Mutating a minibinder against a HlyD family protein from Ignavibacteria

The binder covered a mostly helical surface of the target, where methionines and leucines lay among charged and polar side chains, with loops at the edges. The target was a HlyD family type I secretion membrane fusion protein from Ignavibacteria, possibly just one domain of it, and the binder was a 67-residue minibinder that faced it with two helices.

Target sequence: MKILIVDDSARMRNMIKSMVRLKQKPQDTLEFFECSDGTDAINEYEKIHPDWLLMDIAMKNMNGLDASAIIKKRFPEAKIIIITNYDDAQFRLRALQSGIVHYILKENLNQIQEIINEPNLKRTF

Starting binder: QDLEKMLKELEKEFREVVKSIKKRAKNPGNNPEGKKEFRKEKLMLRVLKQILKMIREKIKKQRRRRR

Here is the predicted structure of the unmutated complex.
């Protein structure tokens, strides 16, 4: 399983990796890839074709919602989880309008495991 | 899974974040960057507490399975 993590904080990326590893199924092999900005995430997605993209919203050069919308339009099969500090109804609506059904607050990282381990279970905002 | 290595590394991260929070509380910056960093550190502390709890529970479960 290939996971691309996009967040401008190396410490936060390490916490996300730790959370995913804690609930890893025994049969799965985890491979993590990392970016620090939305502009790089588009190119890295095209190169890697990860099974999951974990995307922060607030980044310096490109907003994670904008990057996710571009990726989802070019690669409709993309599985994207927004992971953010912002509990904002407009951001949730923009994500949903781009076809992104997983929106997690950073204080609720434990929810990543439920999404990745149960991909057939649809989650609403 | 190398849970005990993860625990050791994350406990170290926890202590470093606590030290940084204490240092900022004693020497508060008047600039916007200092306030942003303080809020990020508090969030990281909450996340670390959650992860550490989960790792400790999983290690305890593994130890119960030993002969």
């Amino acid at each position: 399983m290939k996971i691309l993590i996009v967040d401008d904080s190396a410490r936060m990326r390490n916490m996300i990796k730790s959370m995913v590893r804690l609930k890893q199924k025994p049969q799965d092999t985890l491979e993590f890839f990392e970016c620090s900005d939305g502009t790089d995430a588009i190119n890295e997605y095209e190169k890697i074709h990860p099974d999951w993209l974990l995307m922060d919203i607030a980044m310096k050069n490109m907003n994670g919602l904008d990057a996710s919308a571009i990726i989802k339009k070019r690669f409709p099969e993309a599985k994207i989880i927004i992971i953010t500090n912002y509990d904002d109804a407009q951001f949730r609506l923009r994500a949903l309008q781009s076809g992104i059904v997983h929106y997690i607050l950073k204080e609720n990282l434990n929810q990543i495991q439920e999404i990745i381990n149960e991909p057939n279970l649809k989650r609403t905002f | 899974q190398d849970l005990e290595k993860m625990l050791k590394e994350l406990e170290k991260e926890f202590r470093e974040v606590v030290k940084s929070i204490k240092k900022r509380a004693k020497n508060p910056g008047n600039n916007p960057e200092g306030k942003k960093e303080f809020r990020k550190e508090k969030l990281m502390l909450r996340v670390l507490k959650q992860i550490l709890k989960m790792i400790r529970e999983k290690i305890k479960k593994q130890r119960r399975r030993r002969r």

All structures and outcomes here were computed, with designs ranked by their predicted interfaces and nothing measured at the bench.

The first trial, K58V, ranked lower than the starting design. On the binder's second helix, Lys58 had hydrogen bonded to the backbone of target Leu22. Valine cannot make that bond and is less suited to a helix, and either might explain why the variant could not be placed reliably.

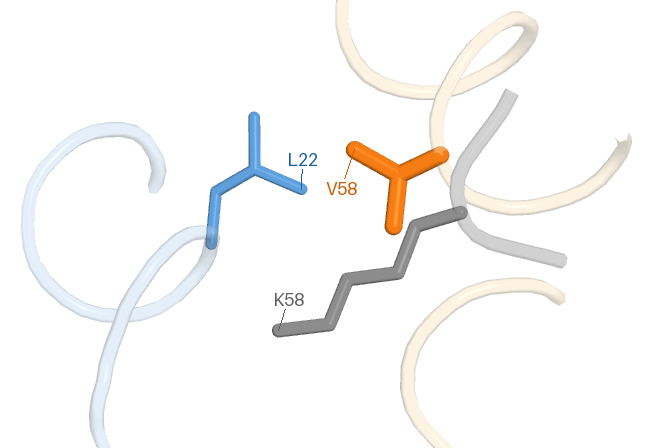
K58V beside target Leu22, with the old side chain in gray, the new one in orange and target residues in blue. These views use one predicted model apiece and draw its polar contacts as dashes; a bond that most other predictions lack is treated as absent in the text.

L3Q with M54S also ranked lower. Binder Leu3 had only grazed target Leu22, whereas Met54 had rested against target Met19, Leu22 and Asn110. The binding mode became uncertain, plausibly because serine left that greasy patch uncovered, though neither mutation was tested alone.

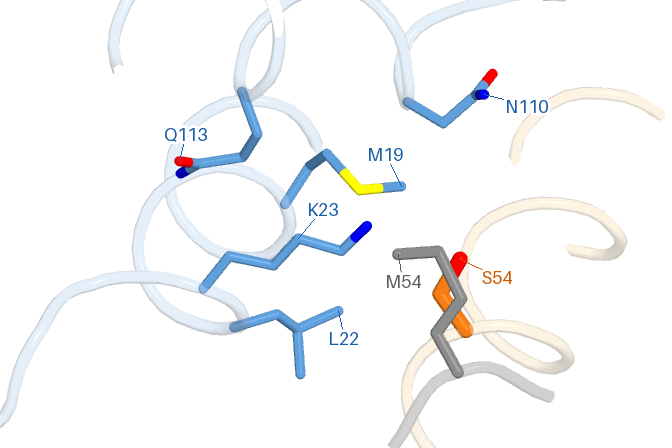
M54S with target Met19, Leu22, Lys23, Asn110 and Gln113.

I51L was expected to give a stronger binder and became the running best. In the binder's second helix, Ile51 had contacted target Met15 and Met19. Leucine kept both and added target Ser18, suggesting that a side chain branching farther from the backbone fitted better here.

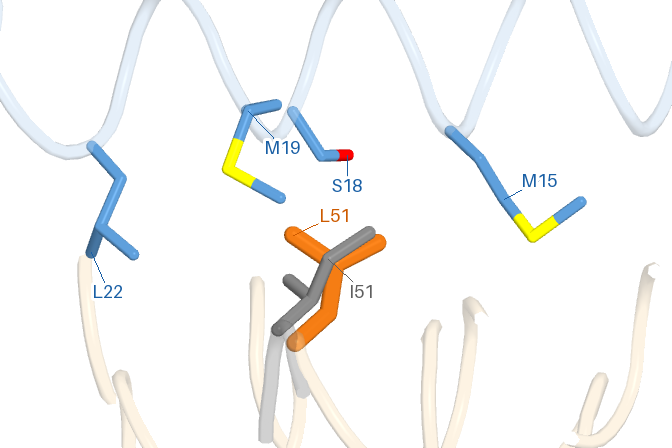
I51L with target Met15, Ser18, Met19 and Leu22.

On that background, L48Y ranked lower. Binder Leu48 had leaned on target Met15, and no dependable complex emerged with tyrosine, whose ring may have been too large for the space.

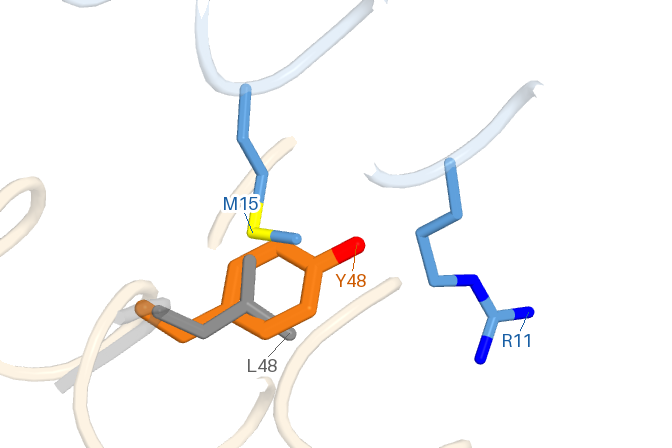
L48Y near target Arg11 and Met15.

Pairing K40W with K58L was expected to weaken binding. Binder Lys40 had just brushed target Asp8, and leucine at 58 could not reproduce the lysine's hydrogen bond to target Leu22. The variant's placement was unsure, and the cost could not be divided between the mutations.

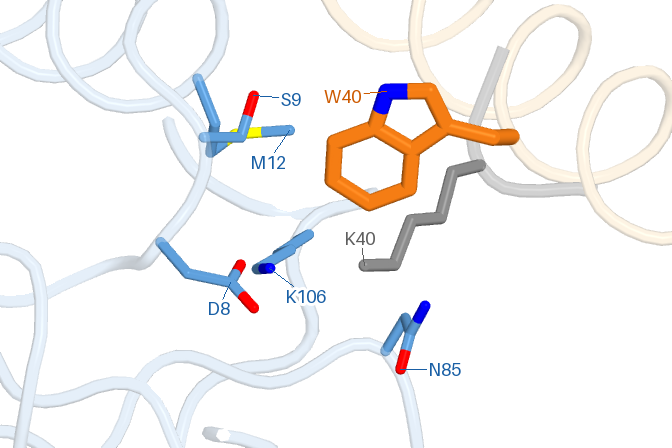
K40W with target Asp8, Ser9, Met12, Asn85 and Lys106.

L51R ranked far lower. Binder Leu51 had nestled against target Met15, Ser18 and Met19, and with arginine there was no convincing docked arrangement. Burying a charge between methionines was the likely penalty.

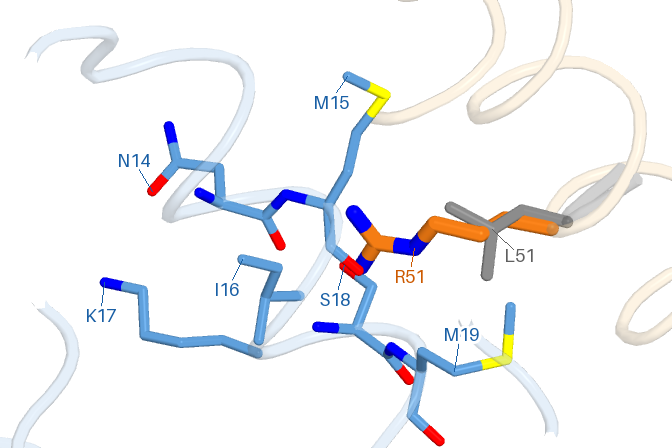
L51R laid onto the earlier design's pose, with target residues including Met15, Ser18 and Met19.

The combination of M44Y and M54W was expected to be a much weaker binder. Binder Met44 had lain against target Arg11 and Met15, and binder Met54 against target Met19 and Leu22. Rigid rings may not have fitted where flexible chains did, but the predicted complex was too uncertain to show this.

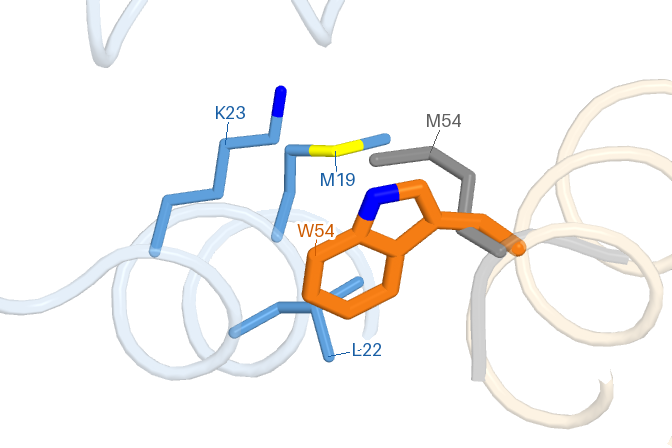
M54W superimposed on the earlier design's pose, beside target Met19, Leu22 and Lys23.

L51P ranked below the running best. Whether the contacts of binder Leu51 with target Met15, Ser18 and Met19 survived could not be judged. Proline offers less nonpolar reach and lacks the backbone hydrogen a helix needs, so it probably disturbed both packing and shape.

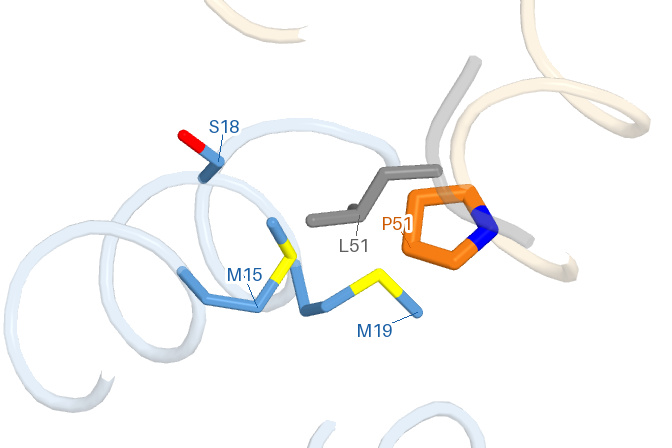
L51P facing target Met15, Ser18 and Met19.

V17I left the ranking about the same and was not kept. On the binder's first helix, isoleucine lay against target Arg11 as valine had, while binder Val47 picked up target Leu109. The extra carbon appeared to be tolerated without benefit.

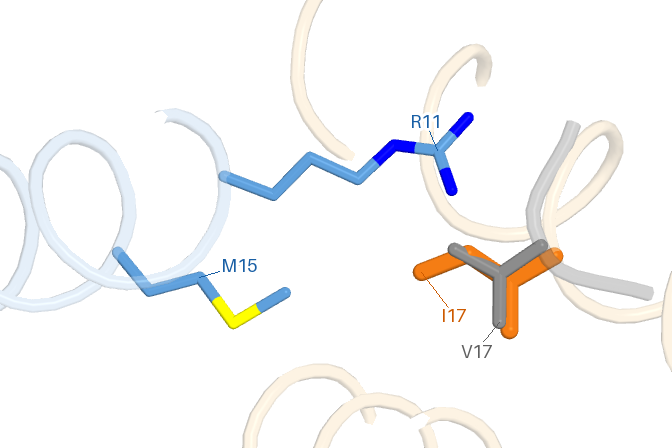
V17I next to target Arg11 and Met15.

L48I ranked far higher and joined I51L in the running best. Binder residue 48 touched target Met15 before and after, but other contacts shifted. Binder Leu10 gained target Met15, binder Met44 moved from there to target Met12, and binder Gln50 reached target Met19. Isoleucine's branch near the backbone may have helped both helices settle around the methionines.

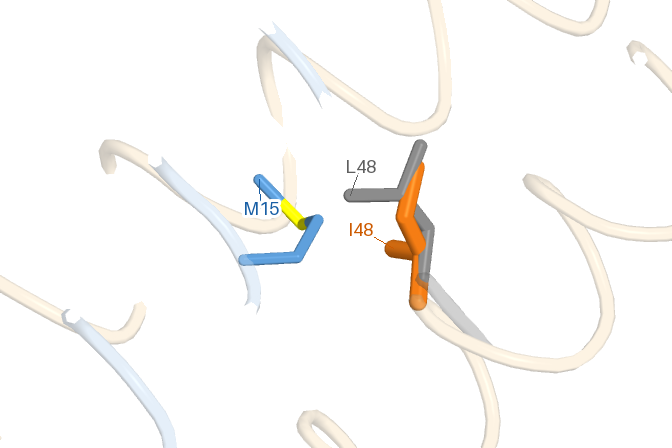
L48I against target Met15.

M44Y, now on its own, ranked lower. Tyrosine kept the methionine's contacts with target Arg11 and Met12, added target Met15 and hydrogen bonded to target Ser9. However, binder Leu10 lost target Met15, and binder Glu16 lost its salt bridge to target Arg11. The ring's local gains seemed to come at the first helix's expense.

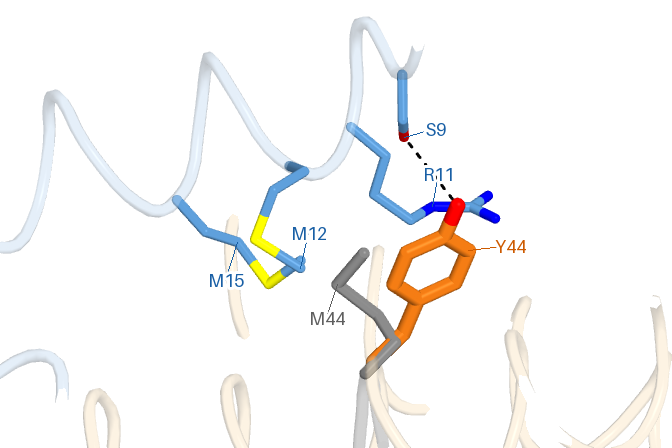
M44Y among target Ser9, Arg11, Met12 and Met15.

Q1L together with L10E was expected to bind far more weakly. Binder Gln1 had no stable partner, while Leu10 had helped cover target Met15. No trustworthy pose was found. A carboxylate beside that methionine was the likelier cause, although the pair did not isolate it.

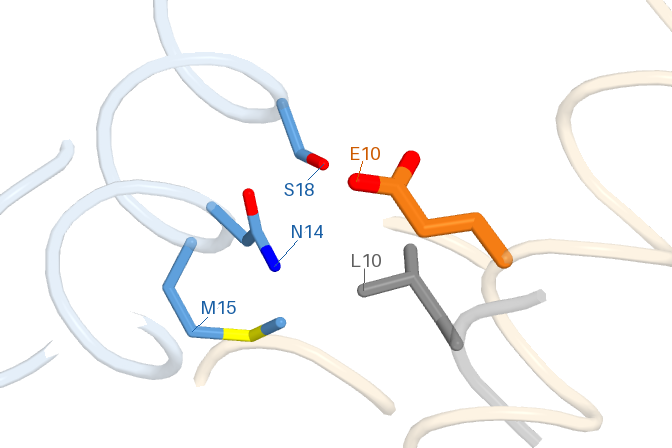
L10E overlaid on the earlier design's pose, with target Asn14, Met15 and Ser18.

With V17L, the design ranked far lower. Leucine still met target Arg11, but target Met15 lost binder Leu10 and gained binder Met44. These small shifts did not readily explain so large a drop. Since isoleucine had been tolerated, position 17 may prefer a beta-branched side chain.

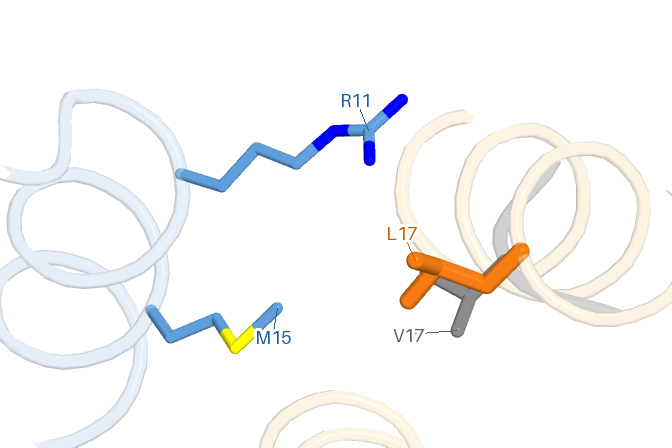
V17L alongside target Arg11 and Met15.

S20E and V47I together ranked higher, and both were carried forward. Binder Ser20 had made no lasting contact, whereas Glu20 formed a salt bridge with target Arg11. Binder Ile47 kept valine's contacts with target Met15 and Lys106 and extended to Met12 and Leu109. Elsewhere, binder Leu43 let go of target Asn85, and binder Gln50 of target Met19 and the Leu109 backbone. Charge pairing, fuller packing or both could have outweighed those losses.

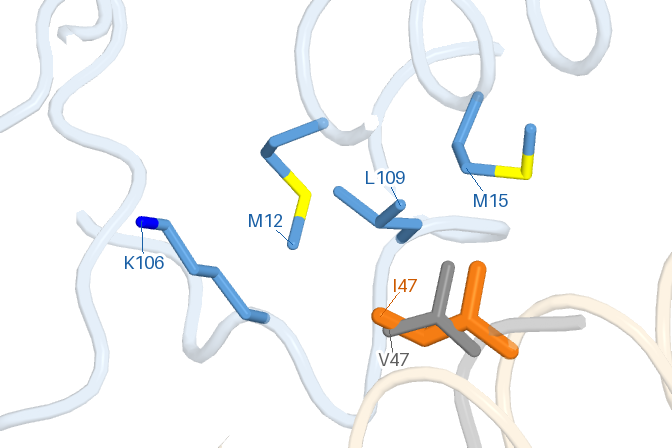
V47I with target Met12, Met15, Lys106 and Leu109.

K40E with Q50M ranked about level with the running best, which stayed as it was. Binder position 40 had no steady partner either way. Binder Gln50 had only skimmed the surface, and Met50 settled against target Asn110, as did binder Met54. Those gains may have been offset as binder Glu13 left target Met15 and binder Ile47 left target Leu109.

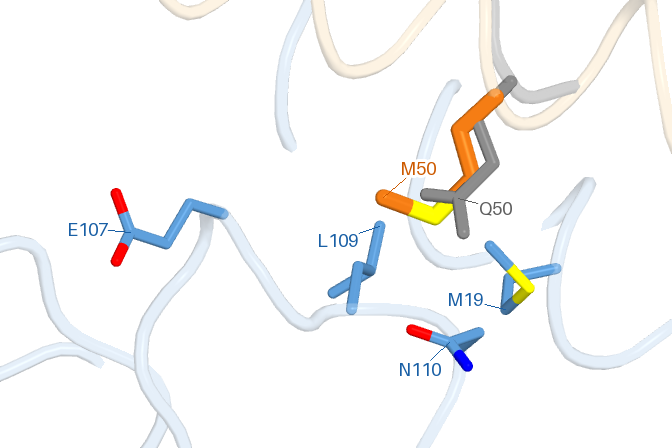
Q50M near target Met19, Glu107, Leu109 and Asn110.

K23E made no appreciable difference to the ranking and was set aside. Neither side chain at this position on the binder's first helix engaged the target consistently, which probably explains why reversing the charge mattered so little.

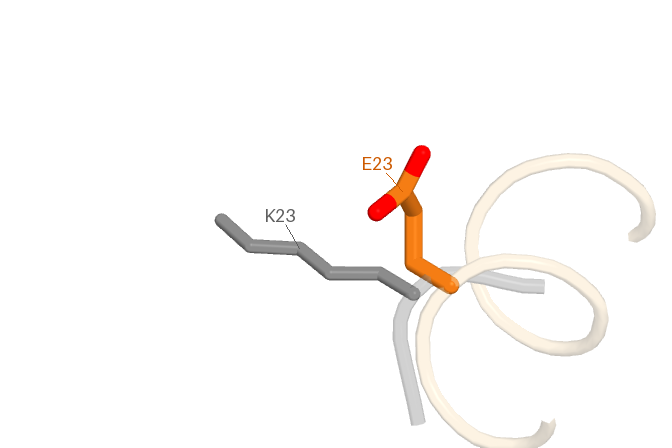
K23E, with no target residue close enough to be drawn.

L3Y combined with Q50M was expected to be a stronger binder, and both mutations were kept. Binder Tyr3 rested on target Leu22, which leucine had scarcely reached, and binder Met50 again met target Asn110. Binder Ile47 lost target Leu109, and binder Lys58 lost its hydrogen bond, so that bond was evidently dispensable here. The earlier neutral pairing of Q50M pointed toward the tyrosine, but K40E had been present then, so the credit remained uncertain.

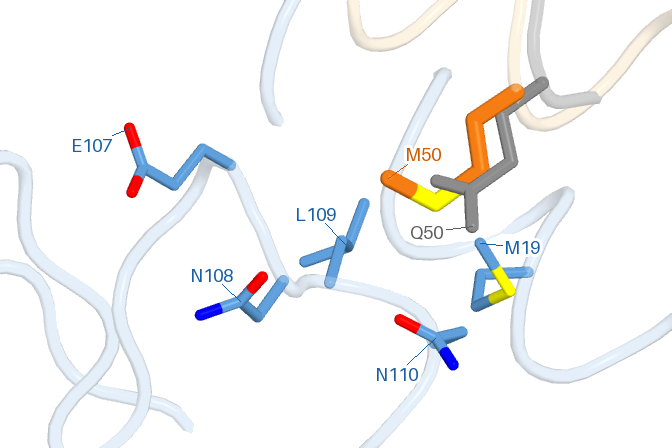
Q50M with target Met19, Glu107, Asn108, Leu109 and Asn110.

This design was the best overall, carrying L3Y, S20E, V47I, L48I, Q50M and I51L. It ranked far higher than the start, and its interface was predicted with confidence.

Final binder: QDYEKMLKELEKEFREVVKEIKKRAKNPGNNPEGKKEFRKEKLMLRIIKMLLKMIREKIKKQRRRRR

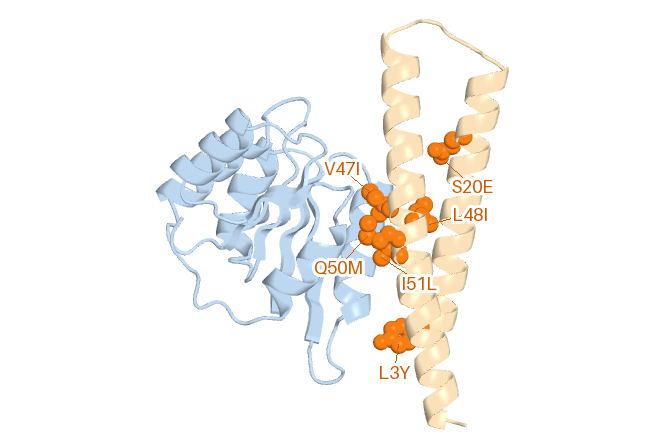
The whole final complex, with the target in pale blue, the binder in pale orange and side chains that differ from the start as orange spheres.

Taken together, the predictions favored closely fitted nonpolar side chains over target Met12, Met15, Met19 and Leu22. The binder supplied Leu10, Met44, Ile47, Ile48 and Leu51 around target Met15, and Tyr3, Met6, Met54 and Ile55 around target Leu22. Shape mattered even between isomers, with isoleucine preferred at 48, leucine at 51, and valine or isoleucine over leucine at 17. At the rim, the favored design set binder Glu13, Glu16 and Glu20 against target Arg11, binder Arg46 against target Glu107, and binder Met50 against target Asn110.

The predictions disfavored arginine or proline at binder position 51, tyrosine at 44 or 48, and valine at 58. On the weaker evidence of paired mutations, they also argued against an acid at 10, serine or tryptophan at 54, and leucine at 58.